User: How can an antibody grip a site that mixes arginines, acidic side chains, histidines and leucines across helices and loops? Opposite charges and greasy surfaces all need suitable partners. The target is a DUF2249 domain-containing protein from Actinomycetes, and the binder is an antibody Fv.

Target: MLESGVARTDLDVRGLPRERRHALITAAVDALVPGEGFVLANDHDPVHLRTLLAERYPGQLTWEYLAEGPALWRVMIGRQACC

Starting design: VH: QVQLLESGAVLARPGTSVKISCKASGFTLTDYLMHWVKQRPGQGLEWIGGNNPFSGRTMYDPKFQGRVTITADTSTSTVFMELSSLRSEDTAVYYCARDDENGFDYWGQGTLVTVSS VL: DIQMTQSPSSLSASVGDRVTITCKASQDISNHLSWYQQKPEKAPKSLIYYADKLQDGVPSRFSGSGSGTDYTLTISSLQPEDFATYYCLQLRNYPLTFGGGTKVEIK

This is the structural model for those sequences.
Amino acid sequence: MLESGVARTDLDVRGLPRERRHALITAAVDALVPGEGFVLANDHDPVHLRTLLAERYPGQLTWEYLAEGPALWRVMIGRQACC
Amino acid sequence: QVQLLESGAVLARPGTSVKISCKASGFTLTDYLMHWVKQRPGQGLEWIGGNNPFSGRTMYDPKFQGRVTITADTSTSTVFMELSSLRSEDTAVYYCARDDENGFDYWGQGTLVTVSS
Amino acid sequence: DIQMTQSPSSLSASVGDRVTITCKASQDISNHLSWYQQKPEKAPKSLIYYADKLQDGVPSRFSGSGSGTDYTLTISSLQPEDFATYYCLQLRNYPLTFGGGTKVEIK
Repeated sequence: MLESGVARTDLDVRGLPRERRHALITAAVDALVPGEGFVLANDHDPVHLRTLLAERYPGQLTWEYLAEGPALWRVMIGRQACC
Repeated sequence: QVQLLESGAVLARPGTSVKISCKASGFTLTDYLMHWVKQRPGQGLEWIGGNNPFSGRTMYDPKFQGRVTITADTSTSTVFMELSSLRSEDTAVYYCARDDENGFDYWGQGTLVTVSS
Repeated sequence: DIQMTQSPSSLSASVGDRVTITCKASQDISNHLSWYQQKPEKAPKSLIYYADKLQDGVPSRFSGSGSGTDYTLTISSLQPEDFATYYCLQLRNYPLTFGGGTKVEIK
């Protein structure tokens, strides 16, 4: 049975200690191949994380909100297919 | 075992500079934004600036722009803040802090800088 | 710049009291607000992030609420170790800005 609003393929970090969240999200972004993406499921709007990732991969990432709280934030984070 | 360990107290003369260090352990410095906070004796907290150790990008409060330089050495997991042209109102405790996504979850123990004539 | 107005600046309370501290932002900060506790001669300690999320290891008597420009920290039953100064911080826009602080004293 699927939970409303959260897909089975989401990287759901809500319930993990905060230290583990950064490592999991960074590893998922580092592994992205151009044209691929994943959905981050988070308990808040991750704006400082967005800043960190945008500076780590300048001009290379896409960021699209699929759900904007209050309890569930879903963000599609993708790697640009080309230049 | 996240820890932020700051350098020792400093006694300085007006017009000189001070450079404070903040050594991080228990986490990868380049995964987090890092910040510096000032607290004058008996006063509140005041944000000075922050940086992204991965990129070297910095942001400063305009009140400190031009007198403060925040840097990082990722090979030693250390963040630095240098404050120049010291004046009496710079006497304060200076904290480093880790930004854990919408908050400062770990803080250094604070570095007392005393500026006296 | 976003101004943070924290009130009250101080209060006296007894063990077991319910304590409420407020922060008002000069513009919408969309829950990008955190709360800190500071005891004399100690570094601040994180209590609440993103307006209402409890930091790991913080007792459940602490809670945060609010949205937009108006935010509240509540201590449901004050304990002896809770006598401290409390600060809010907005993290929406640079420069980041703290509230002026609220000193909670025993009486």

Expert: Covering polar groups costs them their water, so a binder has to offer hydrogen bonds or salt bridges in return while still fitting the surface. Every structure and outcome here is computed, not measured. H: and L: mark the binder's heavy and light chains, and unprefixed residues are the target's. Numbering runs sequentially along each chain.

User: H:F54 in CDR-H2 rests against R56. With H:F54L, would you expect a stronger or weaker binder?

Expert: Weaker, by the prediction. The mutant cannot be placed reliably on the target, so its contacts are unknown. The flat ring may support the arginine better in this particular design. The starting design remains the current lead.

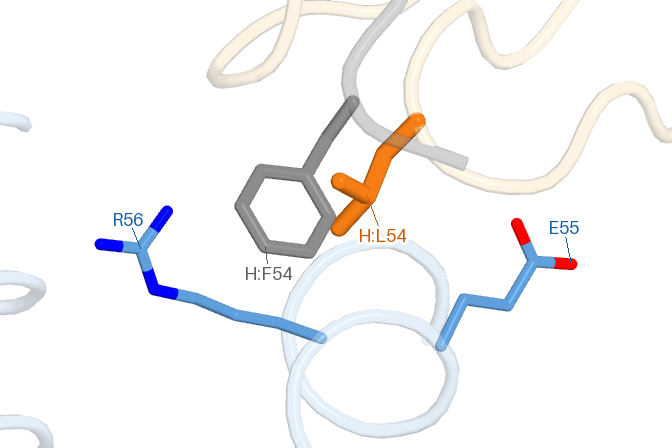
H:F54L beside target E55 and R56, with the old side chain gray, the new one orange and target residues blue. Only one of the repeated predictions is pictured each time, with dashes for its possible hydrogen bonds; the text goes by what most predictions agree on, which may be fewer bonds.

User: The framework residue L:Y49 lies against R18 and hydrogen-bonds to it. Does L:Y49L help or hurt?

Expert: It hurts predicted binding and is dropped. No dependable binding mode emerges. Leucine is hydrophobic but has neither the ring nor the hydroxyl, and either could matter beside an arginine.

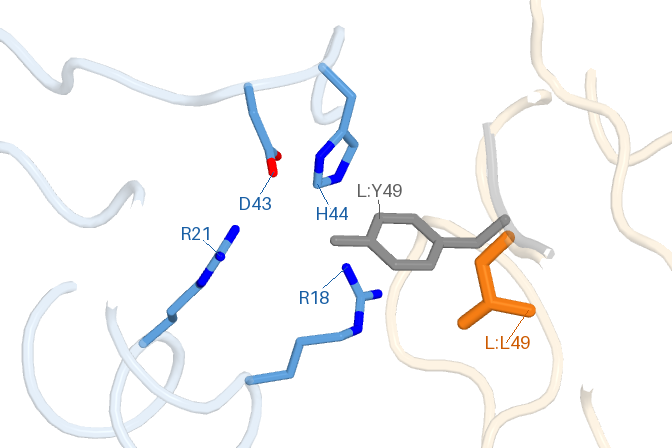
L:Y49L overlaid on the earlier pose, with target R18, R21, D43 and H44.

User: H:N52 hydrogen-bonds to E55, L:H32 touches D45 and V47, and L:Y50 covers H44 and D45. Explain what H:N52R + L:H32K + L:Y50H does to binding.

Expert: It impairs modelled binding, so the current lead stands. The mutant's placement is uncertain. Positive charges near E55 and D45 look attractive on paper, but the longer side chains may not fit. No single mutation can take the blame.

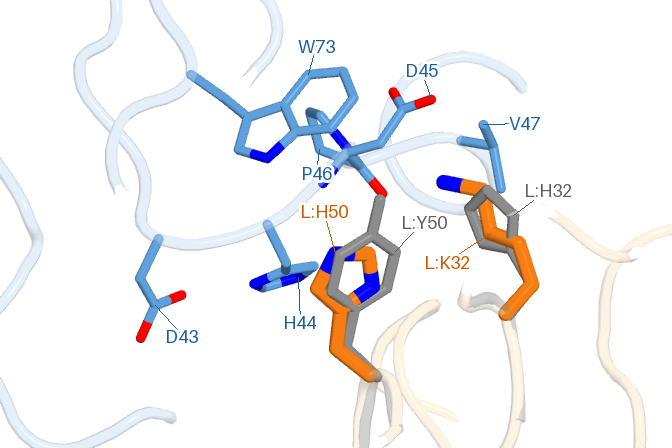
L:Y50H and L:H32K overlaid on the earlier pose, with target D43 through V47 and W73.

User: H:G103 in CDR-H3 has no consistent contact with the target. Does H:G103A improve complementarity?

Expert: Yes, predicted binding improves greatly, and this mutant becomes the current lead. The alanine only grazes R18. Elsewhere, L:Y49 now leans on D43, and L:D56 meets R18 and hydrogen-bonds to its backbone, while H:D100 loses its salt bridge to R18. Alanine restricts the backbone more than glycine does, so the gain plausibly comes from a steadier loop that repositions its neighbours.

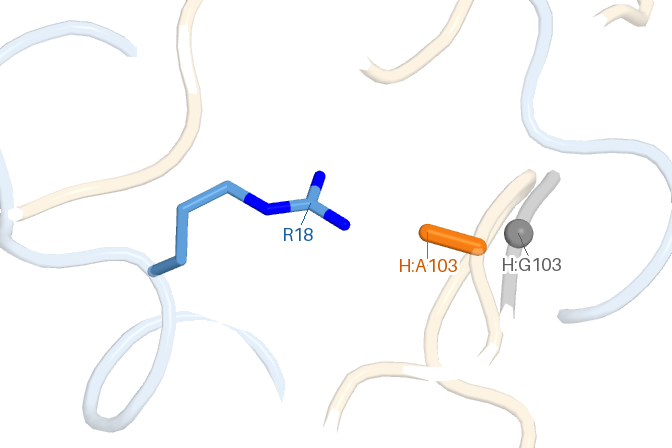
H:G103A beside target R18.

User: H:D99 touches and hydrogen-bonds to H48. H:E101 fits against H44, P46, H48 and L49, with hydrogen bonds to R18, H44 and the L49 backbone. L:K53 touches D43. How would H:D99A + H:E101I + L:K53N fare against the current lead?

Expert: Likely far worse, the prediction says, and it is discarded. There is no trustworthy pose to inspect. Removing both carboxylates probably strips partners from the target's histidines, though that cannot be separated from the loss of the lysine.

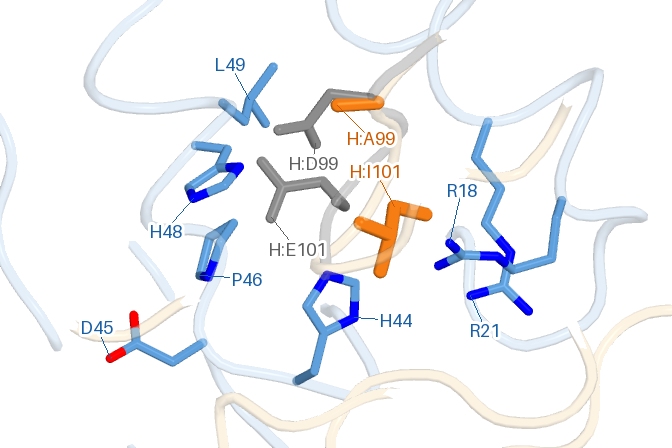
H:E101I and H:D99A overlaid on the earlier pose, with target residues including R18, H44, H48 and L49.

User: In the current lead, H:F54 contacts both E55 and R56. Would H:F54L make this a stronger or weaker binder?

Expert: Weaker, as modelled, so phenylalanine stays. Leucine reaches R56 but no longer E55, suggesting that the smaller side chain covers less of the helix in this background.

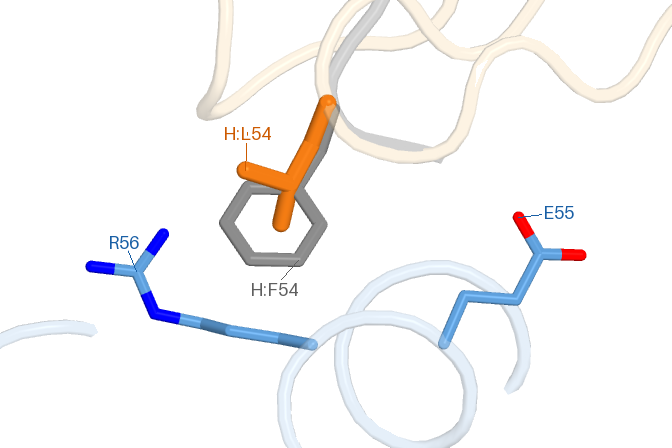
H:F54L beside target E55 and R56.

User: L:K53 in CDR-L2 lies against D43. Does L:K53E help or hurt?

Expert: It hurts predicted binding badly and is not kept. The glutamate puts a negative charge near D43, and repulsion is the likely cause. The effects spread: L:Y49 loses its hydrogen bond to D43, H:E101 loses its bond to H44 and its packing against L49, and L:D56 ends up near the like-charged E19. A restored salt bridge from H:D100 to R18 does not compensate.

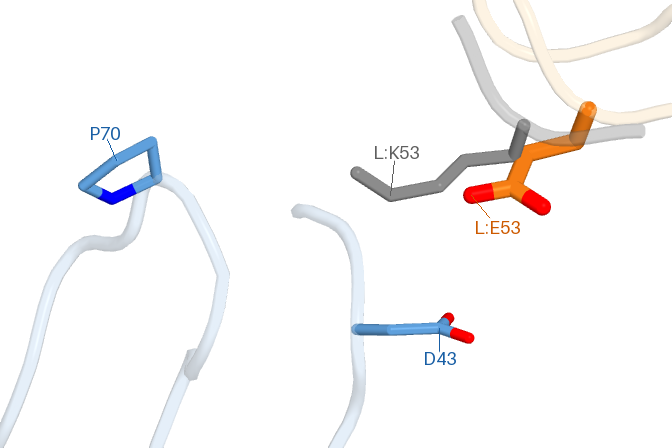
L:K53E with target D43 and P70.

User: L:Y49 now touches R18 and D43 and hydrogen-bonds to the latter. Explain what L:Y49N does to binding.

Expert: It sharply impairs computed binding, and tyrosine stays. The complex has no well-defined arrangement. Asparagine can form hydrogen bonds but is probably too short to span these residues. Together with the leucine result, this suggests that neither polarity nor hydrophobicity alone is enough.

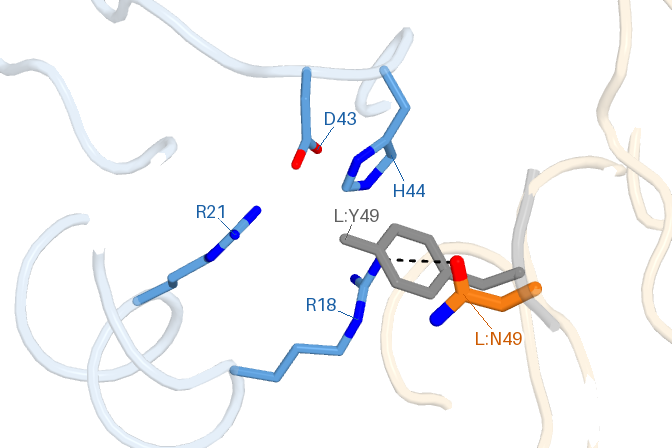
L:Y49N with target R18, R21, D43 and H44.

User: H:D100 makes a backbone hydrogen bond to R18, L:Q55 just brushes R18, and L:R92 has no lasting target contact. Does H:D100S + L:Q55E + L:R92K improve complementarity?

Expert: Yes, predicted binding improves, and all three mutations enter the current lead. H:S100 keeps the backbone bond, L:E55 forms a salt bridge with R18, and L:K92 still has no regular partner. H:N102 gains contact with H44, while H:E101 stops packing against P46 and H48. The salt bridge is an appealing explanation, but no mutant isolates it, so credit belongs to the set.

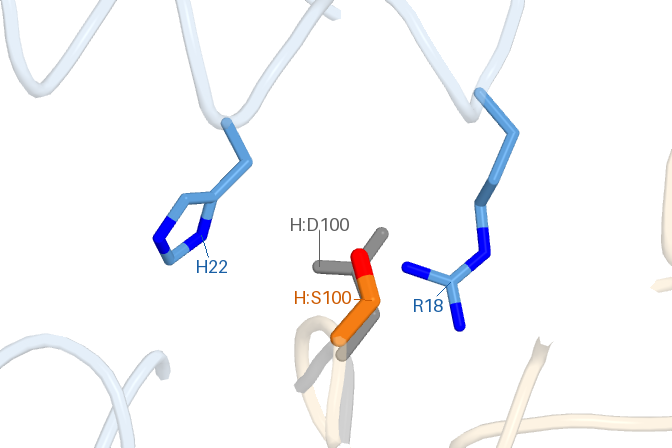
H:D100S with target R18 and H22.

User: L:Y49 still lies against R18 and D43, now hydrogen-bonding to both R21 and D43. Were the binder to carry L:Y49E, how would it fare?

Expert: It is expected to fare far worse than the current lead, which stands. No reliable docking is found. An acid might suit the arginines, but it would also sit near D43, and it gives up the aromatic ring, as leucine and asparagine do.

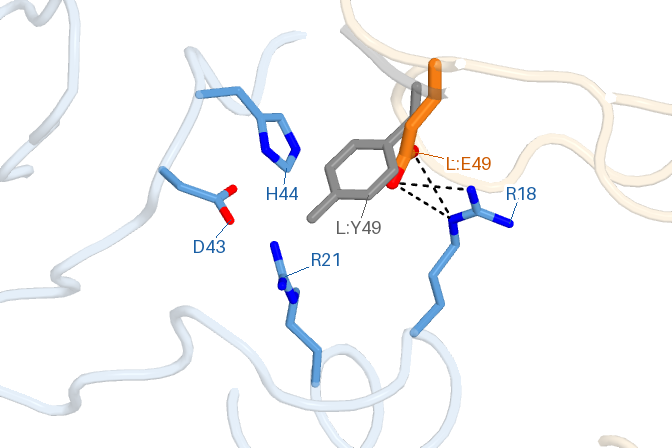
L:Y49E with target R18, R21, D43 and H44.

User: H:F54 now touches only R56. With H:F54L in this background, would you call the binder stronger or weaker?

Expert: Stronger, by the prediction, and leucine joins the current lead. It rests against R56 just as phenylalanine does, so the contacts do not explain the reversal. Phenylalanine also touches only R56 in the starting design, where this mutation loses. Its value apparently depends on the rest of the binder.

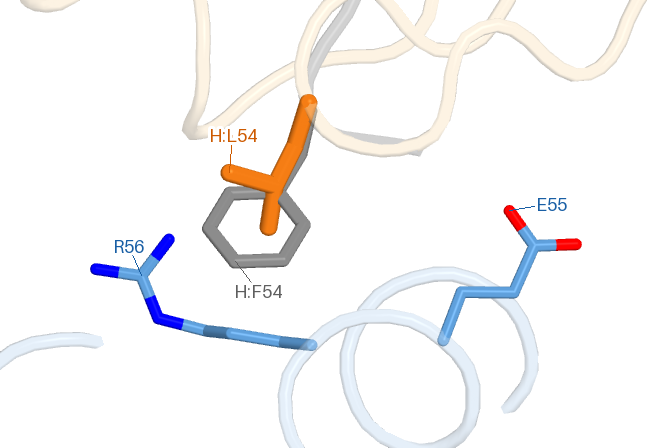
H:F54L beside target E55 and R56.

User: H:D99 in CDR-H3 sits against H48 and hydrogen-bonds to it. Does H:D99N help or hurt?

Expert: It hurts modelled binding severely, so aspartate stays. The mutant has no convincing position on the target. Asparagine is nearly the same size, but it is neutral and swaps an acceptor oxygen for a donor group. That points to the carboxylate itself as the partner H48 needs.

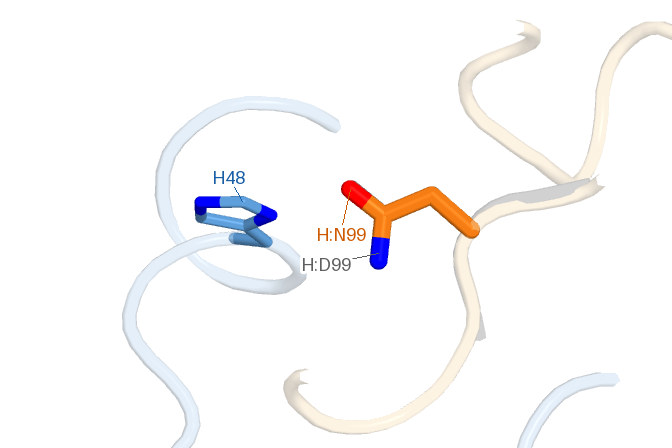
H:D99N overlaid on the earlier pose, with target H48.

User: H:L33 nestles against target H48 and L52, H:N52 hydrogen-bonds to target E55, and L:Y50 covers H44 and D45. Explain what H:L33V + H:N52S + L:Y50G does to binding.

Expert: It greatly impairs predicted binding and is set aside. None of the smaller residues holds a steady contact, the binder shifts on the target, and H:E101 loses a hydrogen bond it makes to H22 in the current lead. Shrinking all three probably removes support across the site, though their separate shares are unknown.

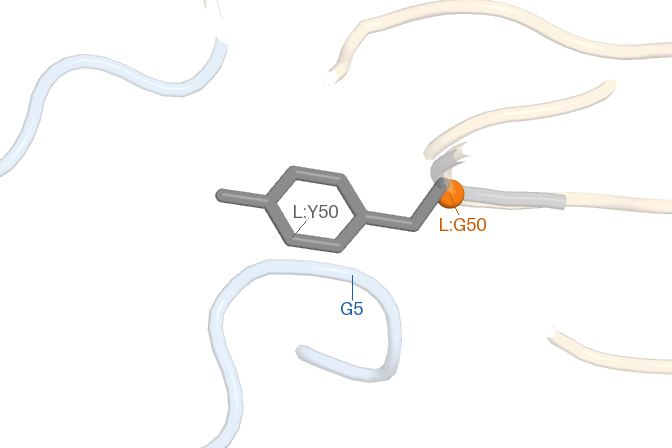
L:Y50G with target G5, the earlier binder overlaid on the new pose.

User: With L:Y50 lying over H44 and D45, does L:Y50H alone improve complementarity?

Expert: No, computed binding worsens a great deal, and tyrosine is retained. Histidine still touches H44 and D45, while the bond from H:E101 to H22 disappears. The local contacts do not account for so large a drop, although the smaller, more polar ring may cover the loop less well.

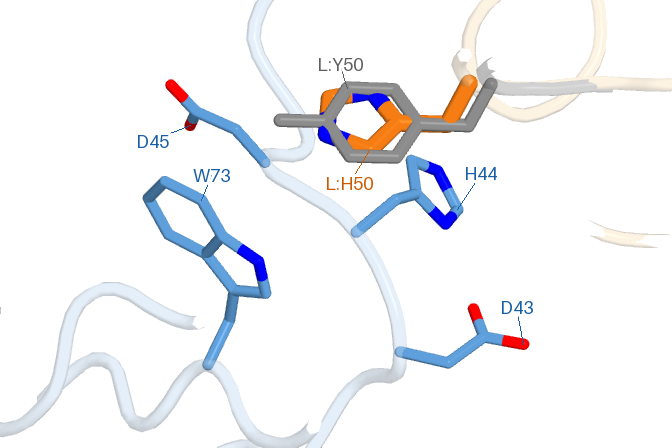
L:Y50H with target D43, H44, D45 and W73.

User: H:R57 in CDR-H2 lies along target E55 and forms a salt bridge with it. How would H:R57L fare against the current lead?

Expert: Likely far worse, according to the prediction, so arginine stays. The pose is too uncertain to read. Leucine cannot form a salt bridge, and it probably leaves the target's glutamate without a countercharge.

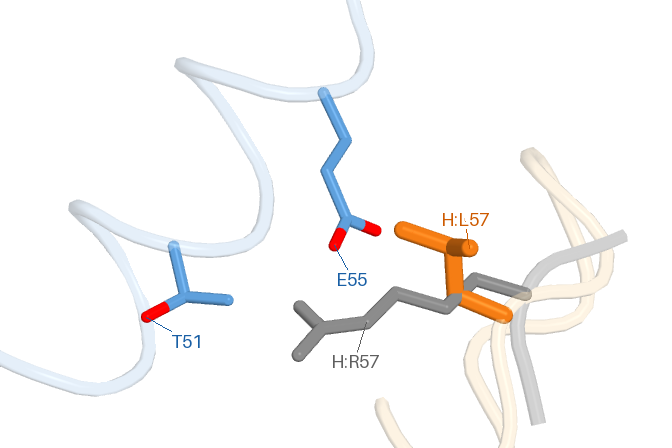
H:R57L with target T51 and E55.

User: Which design comes out best overall?

Expert: The one carrying H:F54L + H:D100S + H:G103A + L:Q55E + L:R92K. It is predicted to bind far better than the starting design, with a confidently modelled interface.

Final design: VH: QVQLLESGAVLARPGTSVKISCKASGFTLTDYLMHWVKQRPGQGLEWIGGNNPLSGRTMYDPKFQGRVTITADTSTSTVFMELSSLRSEDTAVYYCARDSENAFDYWGQGTLVTVSS VL: DIQMTQSPSSLSASVGDRVTITCKASQDISNHLSWYQQKPEKAPKSLIYYADKLEDGVPSRFSGSGSGTDYTLTISSLQPEDFATYYCLQLKNYPLTFGGGTKVEIK

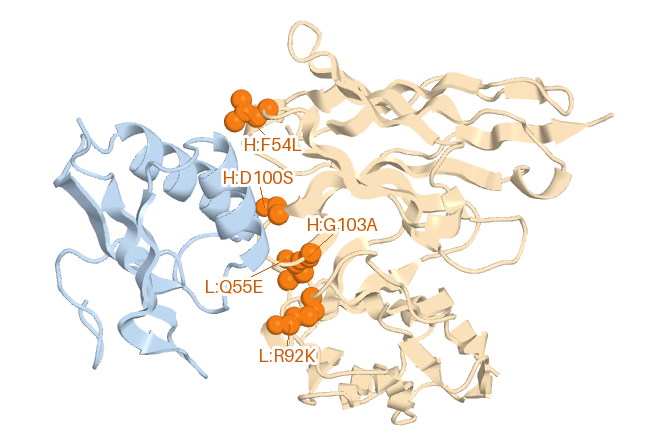
The whole final complex, with the target pale blue, the binder pale orange and side chains that differ from the start as orange spheres.

User: What does this target want from a binder?

Expert: The predictions favor an acidic CDR-H3 among the target's histidines, with H:D99 against H48 and, less certainly, H:E101 against H22 and H44. They favor tyrosines at L:49, spanning R18, R21 and D43, and at L:50, over H44 and D45. The target's acids are best met by positive side chains, L:K53 beside D43 and H:R57 paired with E55. Alanine is strongly preferred to glycine at H:103, despite hardly touching the target.

Support for hydrophobic H:L33, hydrogen-bonding H:N52 and an acid at L:55 facing R18 comes only from combined mutations. At H:54, leucine is preferred to phenylalanine only once the other retained mutations are present.

The predictions argue against placing an acid beside D43, neutralizing H:D99 or H:R57, and trading either tyrosine for a smaller side chain, even when the swap looks conservative.